# Minibinder mutations against an Actinomycetes SnoaL-like domain-containing protein

The starting design is an 85-residue helical minibinder that rests its second and third helices against a SnoaL-like domain-containing protein from Actinomycetes.

Target sequence: MHMSTTTDHPARLAGQASREAASGRRKDEWLALFADDACVEDPVGPSHFDPEGKGHRGLEAISRFYDMTIATTESLEFLITDSLVCGNENVTIGTIRSVVGGAQIDAEGVIIYRVNEEGKIASLRAFWEVERAMKTVRTL

Starting binder: MEELEKLIEELAKSKSKREAVRILVEMYQLVQENGEEWGFSPEDAREFLDELEKMLMGFFRFKISEIREFARKLLELLRKYVKKQ

A model of the two together, with the target as the first chain:
């Protein structure tokens, strides 16, 4: 059983656009992809950037998340191995590879993008484990 | 253990985020590989690694001027662990 390869599904297109804008450091383009009340969780659950694990809700919080994370990388690459569409959600499987301060960190996991009826991202949830990513860290 | 202390001293003197990140990564690997041999309890090793993780994952926001005080914190932790032995 093979998933459809059409790239026109709204959730898959939104996920792709999100990754491309983030990789290109195009902040305004990236923010425009989100619904006004969207929530970003990356990683899902309590973490350094989200100690209570409640997510970054609303465009102002999402903008601060961008500034604290994406904006500070020297490079950001998404190494995607699979992409699934179910309902209004895209499940992207792969690795978020970031370079910061000359060190490469691989966050292997899953990113789930849910879109609303307008095709805007209502929810972005990245699942990866900090301890596991830290084991991948190496200097370049 | 001398190697770790040397890295902490180098961290205190680092002049750029890139240099600081490199040193932090090296410390992380060194503690992972040698903490038990050095006599760190599992709890103490986890505490030290947790501080390194917080700095590395939060590297994006801190100013390089804060690195000297962080290095002092790490040295204080290390000395505390040695005293427990």
């Amino acid at each position: 059983m093979h998933m459809s390869t059409t790239t026109d599904h709204p959730a898959r297109l939104a996920g792709q656009a999100s990754r491309e804008a983030a990789s290109g450091r195009r902040k305004d383009e990236w923010l425009a992809l989100f619904a006004d009340d969207a929530c970003v969780e990356d990683p899902v659950g309590p973490s350094h950037f989200d100690p209570e694990g409640k997510g970054h809700r609303g465009l102002e919080a999402i903008s601060r998340f961008y500034d604290m994370t994406i904006a500070t990388t020297e490079s950001l690459e998404f190494l995607i191995t699979d992409s699934l569409v179910c309902g209004n959600e895209n499940v992207t499987i792969g690795t978020i590879r970031s370079v910061v301060g000359g060190a490469q960190i691989d966050a292997e996991g899953v990113i789930i993008y849910r879109v609303n009826e307008e095709g805007k991202i209502a929810s972005l949830r990245a699942f990866w484990e900090v301890e596991r990513a830290m084991k991948t860290v190496r200097t370049l | 253990m001398e190697e770790l202390e040397k890295l902490i001293e180098e961290l205190a003197k680092s002049k750029s985020k890139r240099e600081a990140v490199r040193i932090l990564v090296e410390m992380y690997q060194l503690v992972q590989e040698n903490g038990e041999e050095w006599g760190f309890s599992p709890e103490d090793a986890r505490e030290f690694l947790d501080e390194l993780e917080k700095m590395l994952m939060g590297f994006f926001r801190f100013k390089i001027s804060e690195i000297r005080e962080f290095a002092r914190k790490l040295l204080e932790l290390l000395r505390k662990y040695v005293k427990k032995q």

Binder helix 2 lies along target G101, M134, V137 and T139, with a salt bridge from binder R18 to target E74. Helix 3 also meets M134 and covers a largely hydrophobic surface that includes target H48, F49, M68 and T72. All structures and binding effects described here are computed predictions, not measurements. Each mutant is made from, and compared with, the best design so far, called the baseline.

1. V21W and M57L alter binder V21, which touches target G101, and binder M57, which touches target H48 and W128. Think of the pair as a predicted downgrade to binding. The mutant cannot be placed reliably on the target, so there are no contacts to explain the result, and neither mutation can be singled out.

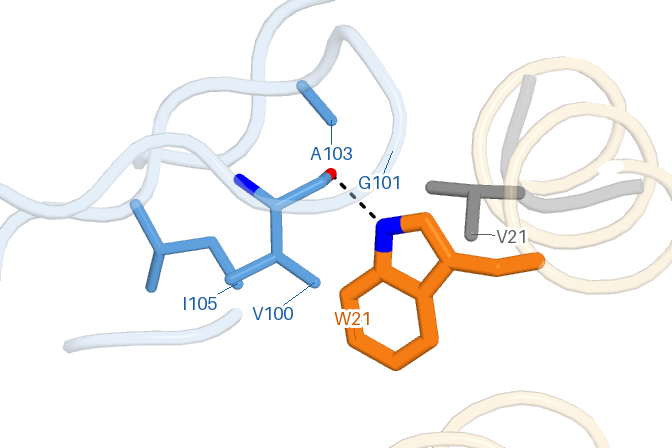
V21W near target V100, G101 and A103, with the old side chain in gray, the new one in orange and target residues in blue. In every panel, a dashed line is a polar contact in that particular model; the text follows the consensus of the predictions, so the two can differ.

2. E53Q removes the charge from a helix 3 glutamate lying against target M134. The likely effect is that predicted binding gets neither stronger nor weaker, and the baseline stands. Q53 keeps M134 and adds target V130, suggesting that a similarly sized amide serves about as well in this pose.

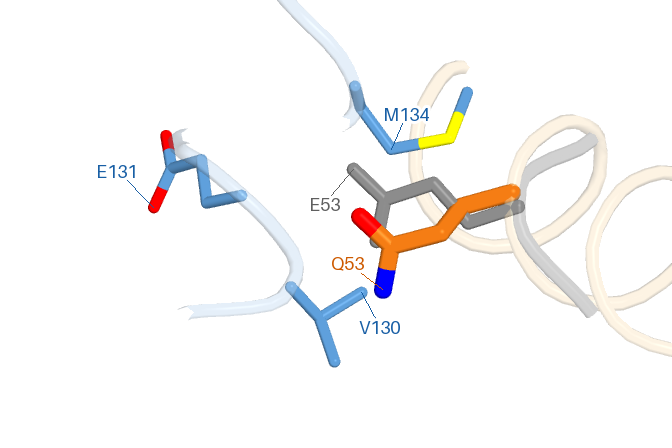
E53Q beside target V130, E131 and M134.

3. F60L shrinks a helix 3 aromatic residue that rests on target M68 and T72. Effect on the binder's modelled hold: neither tighter nor looser. L60 touches only T72, and binder R61 leaves target F49. The ring's extra packing apparently contributes little.

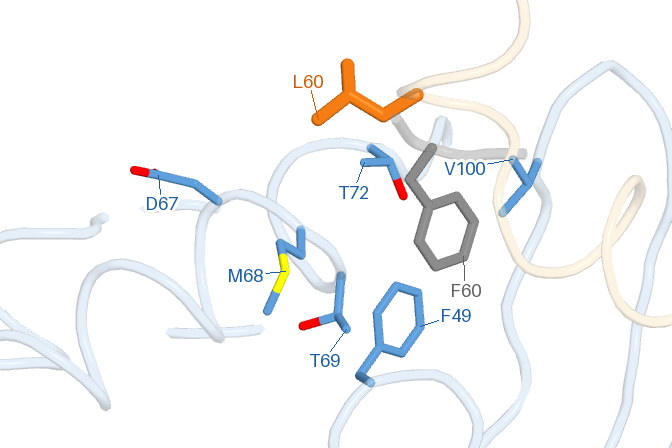
F60L among target F49, M68, T72 and V100.

4. F60N replaces the same phenylalanine, over target M68 and T72, with a small polar residue. Think of it as a large upgrade to predicted binding, and the new baseline. N60 hydrogen-bonds to target E74 and the backbone of T72, while binder F59 loses target V100 and binder R61 loses target F49. Since leucine makes little difference, the gain probably comes from satisfying polar groups that neither hydrophobic side chain can pair with.

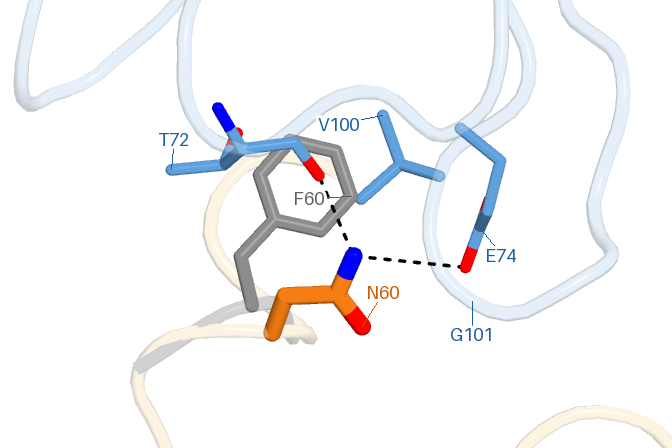
F60N near target T72, E74 and V100, with the old binder laid onto the new pose.

5. L56V shortens a helix 3 leucine that only grazes target V100 and M134. The likely effect is that modelled binding gets much weaker. V56 sits against M134, but binder M57 loses target H48 and binder N60 loses its bond to target E74. Valine branches close to the backbone and suits helices less well, so it may shift how helix 3 sits.

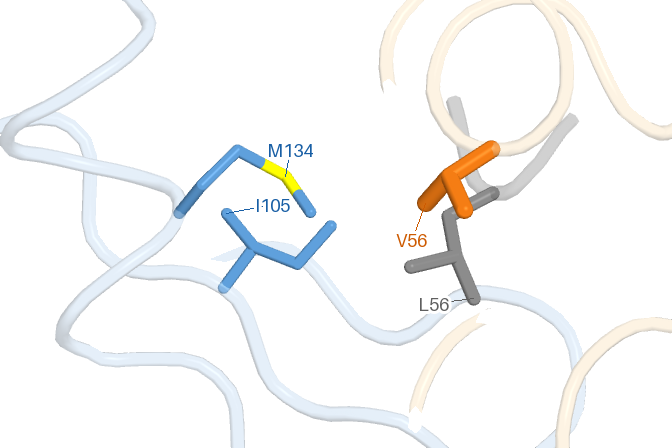
L56V beside target I105 and M134.

6. E53I replaces a glutamate that, in the current baseline, hydrogen-bonds to target H48 and lies against H48 and M134. Effect on the predicted hold: much looser. I53 contacts target V130 and M134 but cannot bond to H48, a plausible cause of the drop; that bond was absent from the pose in which E53Q was neutral. Binder V25 also loses target T139, and binder N60 its bond to target E74.

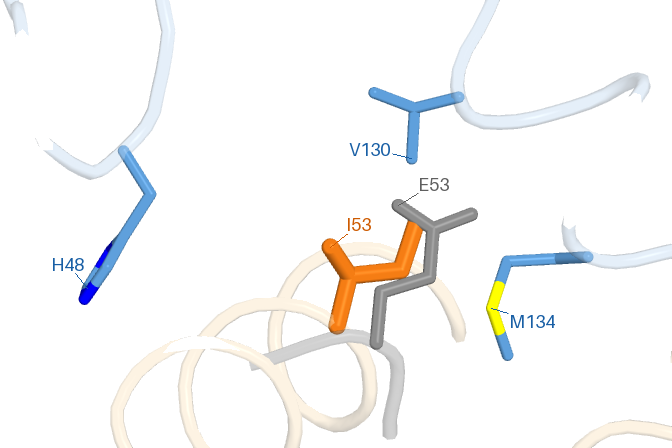
E53I beside target H48, V130 and M134.

7. D50S and G58F both fall in helix 3, where D50 brushes target H48 and G58 has no consistent contact. Think of the pair as a large predicted upgrade to binding; both join the baseline. S50 still only brushes H48, whereas F58 nestles against target H48, F49 and M68. Binder R46 gains packing with target E131, while binder E53 and M57 lose theirs with H48. Burial of the new ring is the likelier explanation, but neither mutation is tested alone.

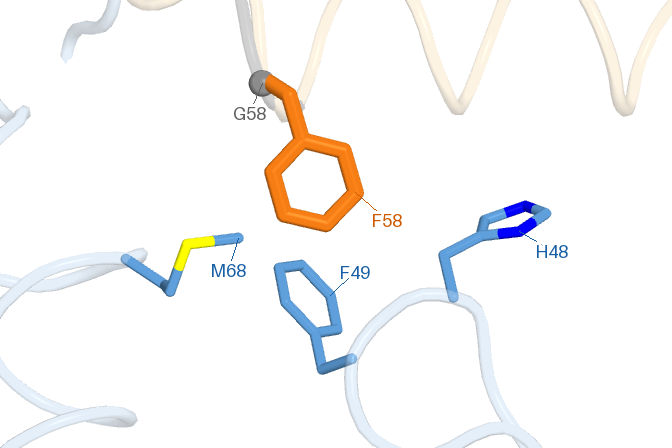
G58F beside target H48, F49 and M68.

8. K63T changes a binder loop lysine that makes no lasting contact with the target. The likely effect is that computed binding stays about the same, and K63 is retained. T63 also stays clear of the target, as expected for a position outside the interface.

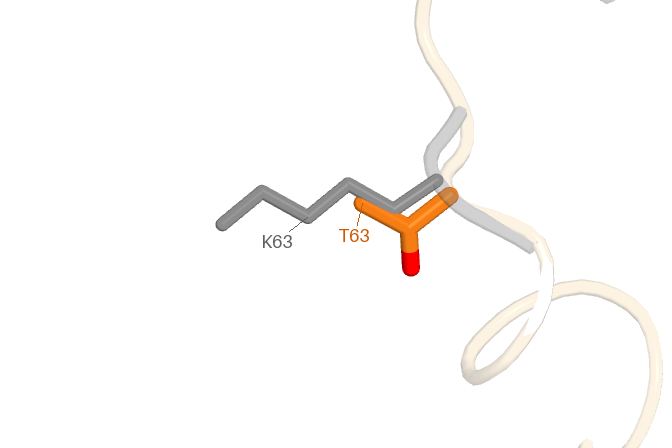
K63T, with no target residue close enough to draw.

9. S50P and R61G replace a serine that skims target H48 and an arginine that leans on target M68. Effect on the modelled hold: looser. P50 still skims H48, G61 loses M68, and binder R46 loses its salt bridge and packing with target E131. New contacts, from binder L56 to target M134 and binder N60 to target V100 and G101, do not compensate. Proline and glycine both tend to destabilize helices, so either could be responsible.

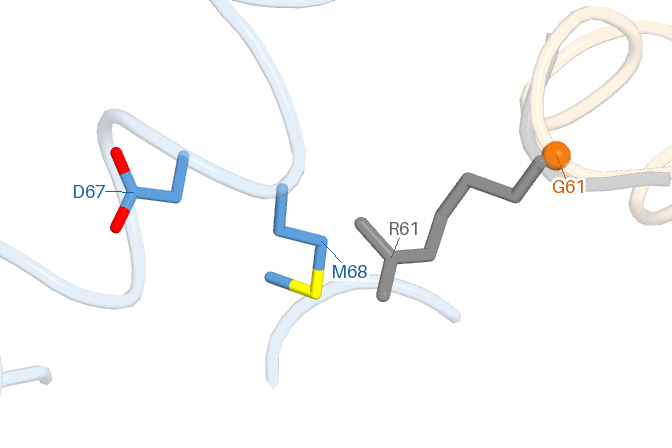
R61G beside target D67 and M68.

10. V21M lengthens the helix 2 valine that touches target G101. Think of it as a downgrade to expected binding. M21 reaches target A103 as well, binder R18 gains target G102, and binder M57 regains target H48. However, binder N60 loses its bond to target E74, which may matter more than the added packing.

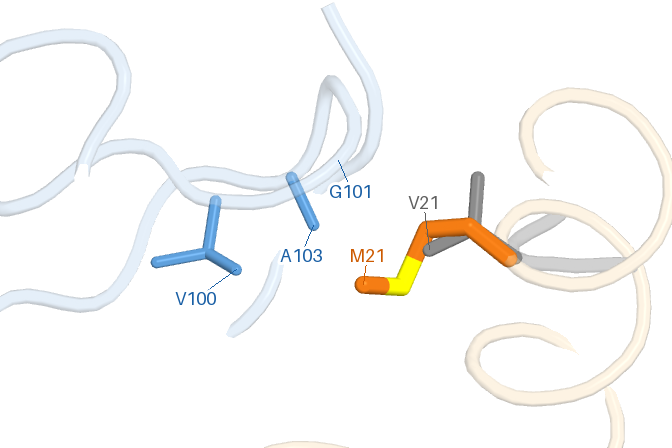
V21M beside target V100, G101 and A103.

11. E53R reverses the charge of the glutamate that bonds to target H48 and now rests on target V130 and M134. The likely effect is that predicted binding gets much weaker. R53 keeps that packing but, like isoleucine, lacks the H48 bond. Binder M57 loses target V130, and binder R46 loses its salt bridge and packing with target E131, perhaps disturbed by the added positive charge.

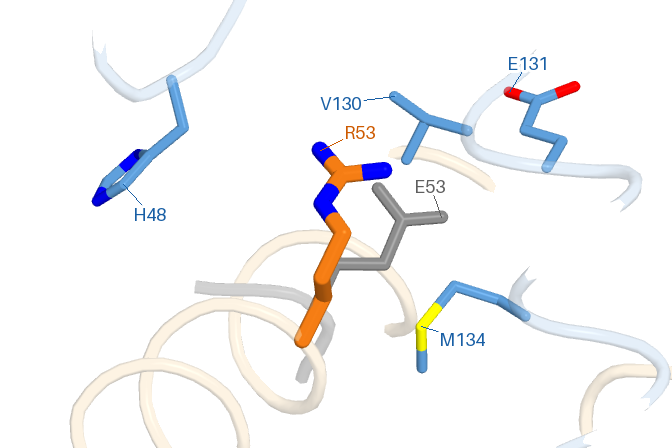
E53R among target H48, V130, E131 and M134.

12. Q29H replaces a helix 2 glutamine that hydrogen-bonds to the backbone of target V137. Effect on the predicted hold: tighter, making this the new baseline. H29 keeps the bond and also lies against V137, while binder L56 settles onto target M134. The ring seems to add packing without giving up the polar contact.

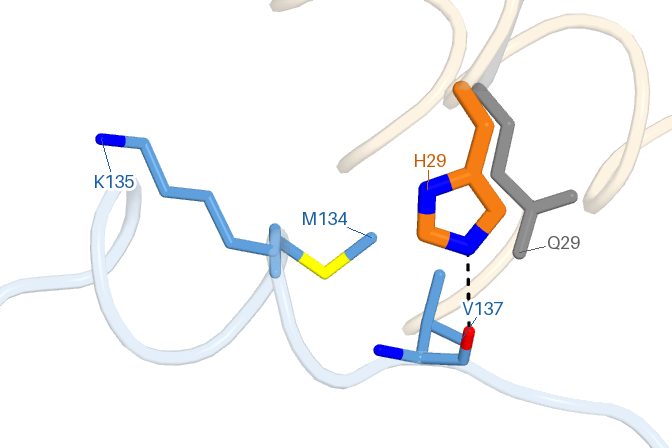
Q29H beside target M134, K135 and V137.

13. K54H changes a helix 3 lysine that lies against target H48. Think of it as a neutral mutation for predicted binding; it is not carried forward. H54 makes only glancing contact with H48, but binder E53 gains packing there, possibly offsetting the loss.

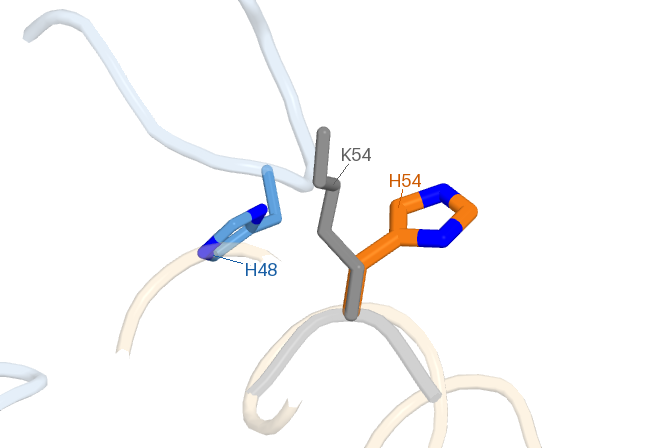
K54H beside target H48.

14. V25Y puts a large aromatic residue in place of the helix 2 valine seated against target V137, R138 and T139. The likely effect is that modelled binding gets much weaker. Y25 keeps V137 but otherwise turns to target A103, I105 and M134. Binder H29 trades V137 for a bond to the M134 backbone, binder Q32 bonds to the target E131 backbone, and binder E53 trades packing at M134 for H48. The bulky ring appears to push its neighbours into a less favorable arrangement.

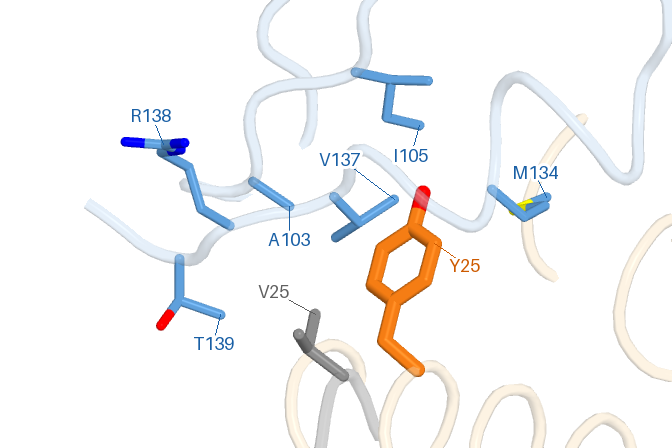
V25Y among target A103, I105, M134 and V137 to T139.

15. K54E and L56Y alter the binder lysine against target H48 and the leucine against target M134. Effect on the computed hold: much looser. E54 hardly reaches H48, while Y56 stays on M134. Binder M57 exchanges target V130 and M134 for H48, binder F58 loses target M68, and binder N60 gains packing with target T72. Crowding by tyrosine, the charge reversal, or both could be the cause.

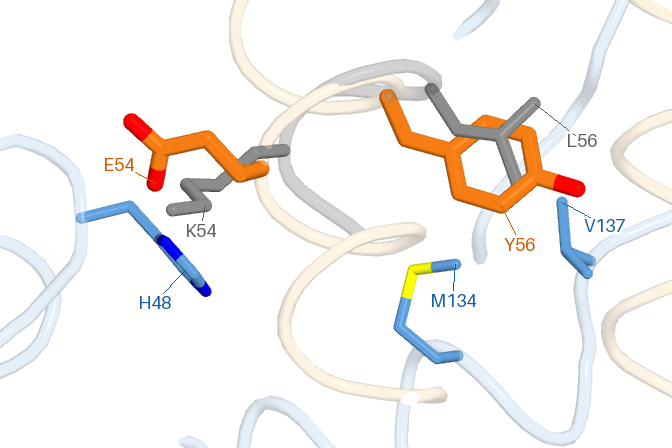
L56Y and K54E near target H48, M134 and V137.

16. E10Q neutralizes a helix 1 glutamate with no regular target contact. Think of it as neutral for predicted binding, leaving the baseline unchanged. Q10 remains off the interface, and a contact gained between binder R22 and target T139 brings no evident benefit.

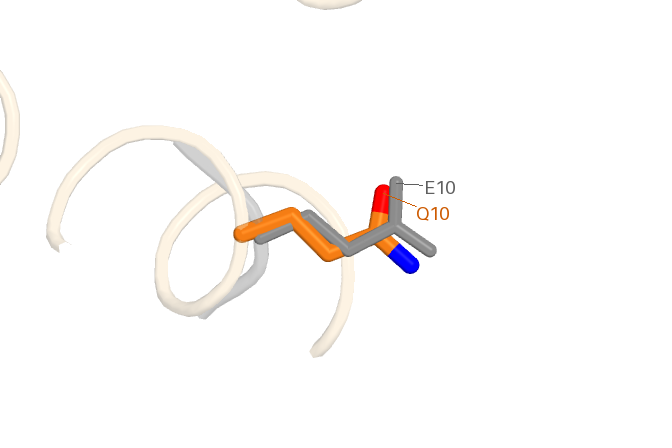
E10Q, with no target residue close enough to draw.

The best design is mutant 12, which carries Q29H, D50S, G58F and F60N. It is predicted to bind far better than the start, and its interface is modelled with confidence.

Final binder: MEELEKLIEELAKSKSKREAVRILVEMYHLVQENGEEWGFSPEDAREFLSELEKMLMFFNRFKISEIREFARKLLELLRKYVKKQ

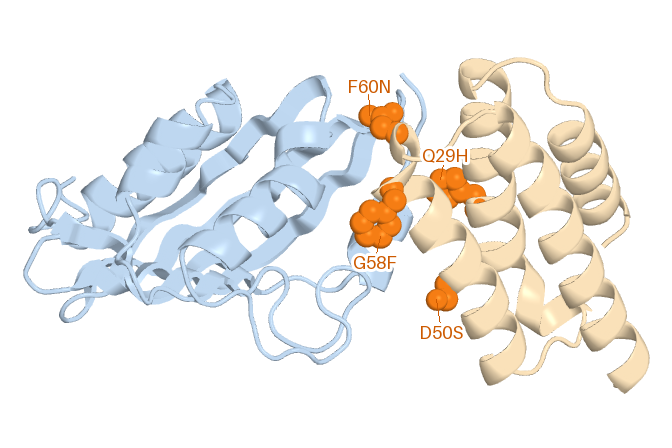
The final complex, with the target in pale blue, the binder in pale orange and side chains that differ from the start as orange spheres.

On binder helix 3, the predictions favor hydrophobic packing flanked by specific polar contacts. Position 60 suits a small amide that bonds to target T72 and E74, and position 53 a glutamate that bonds to target H48. Binder L56 and M57 cover target M134, and binder R46 pairs with target E131. A phenylalanine at 58 fits against target H48, F49 and M68, although its benefit is seen only together with D50S. On helix 2, they favor a compact valine at 25 against the target's V137 to T139 loop, and a histidine at 29 that both bonds to and rests against V137.

The predictions disfavor larger side chains at binder positions 21 and 25, isoleucine or arginine at 53, valine at 56, and the pairs S50P with R61G and K54E with L56Y. Added packing is a poor guide by itself, since several mutants gain contacts, give up a hydrogen bond to target H48, E74 or V137, and are predicted to bind more weakly.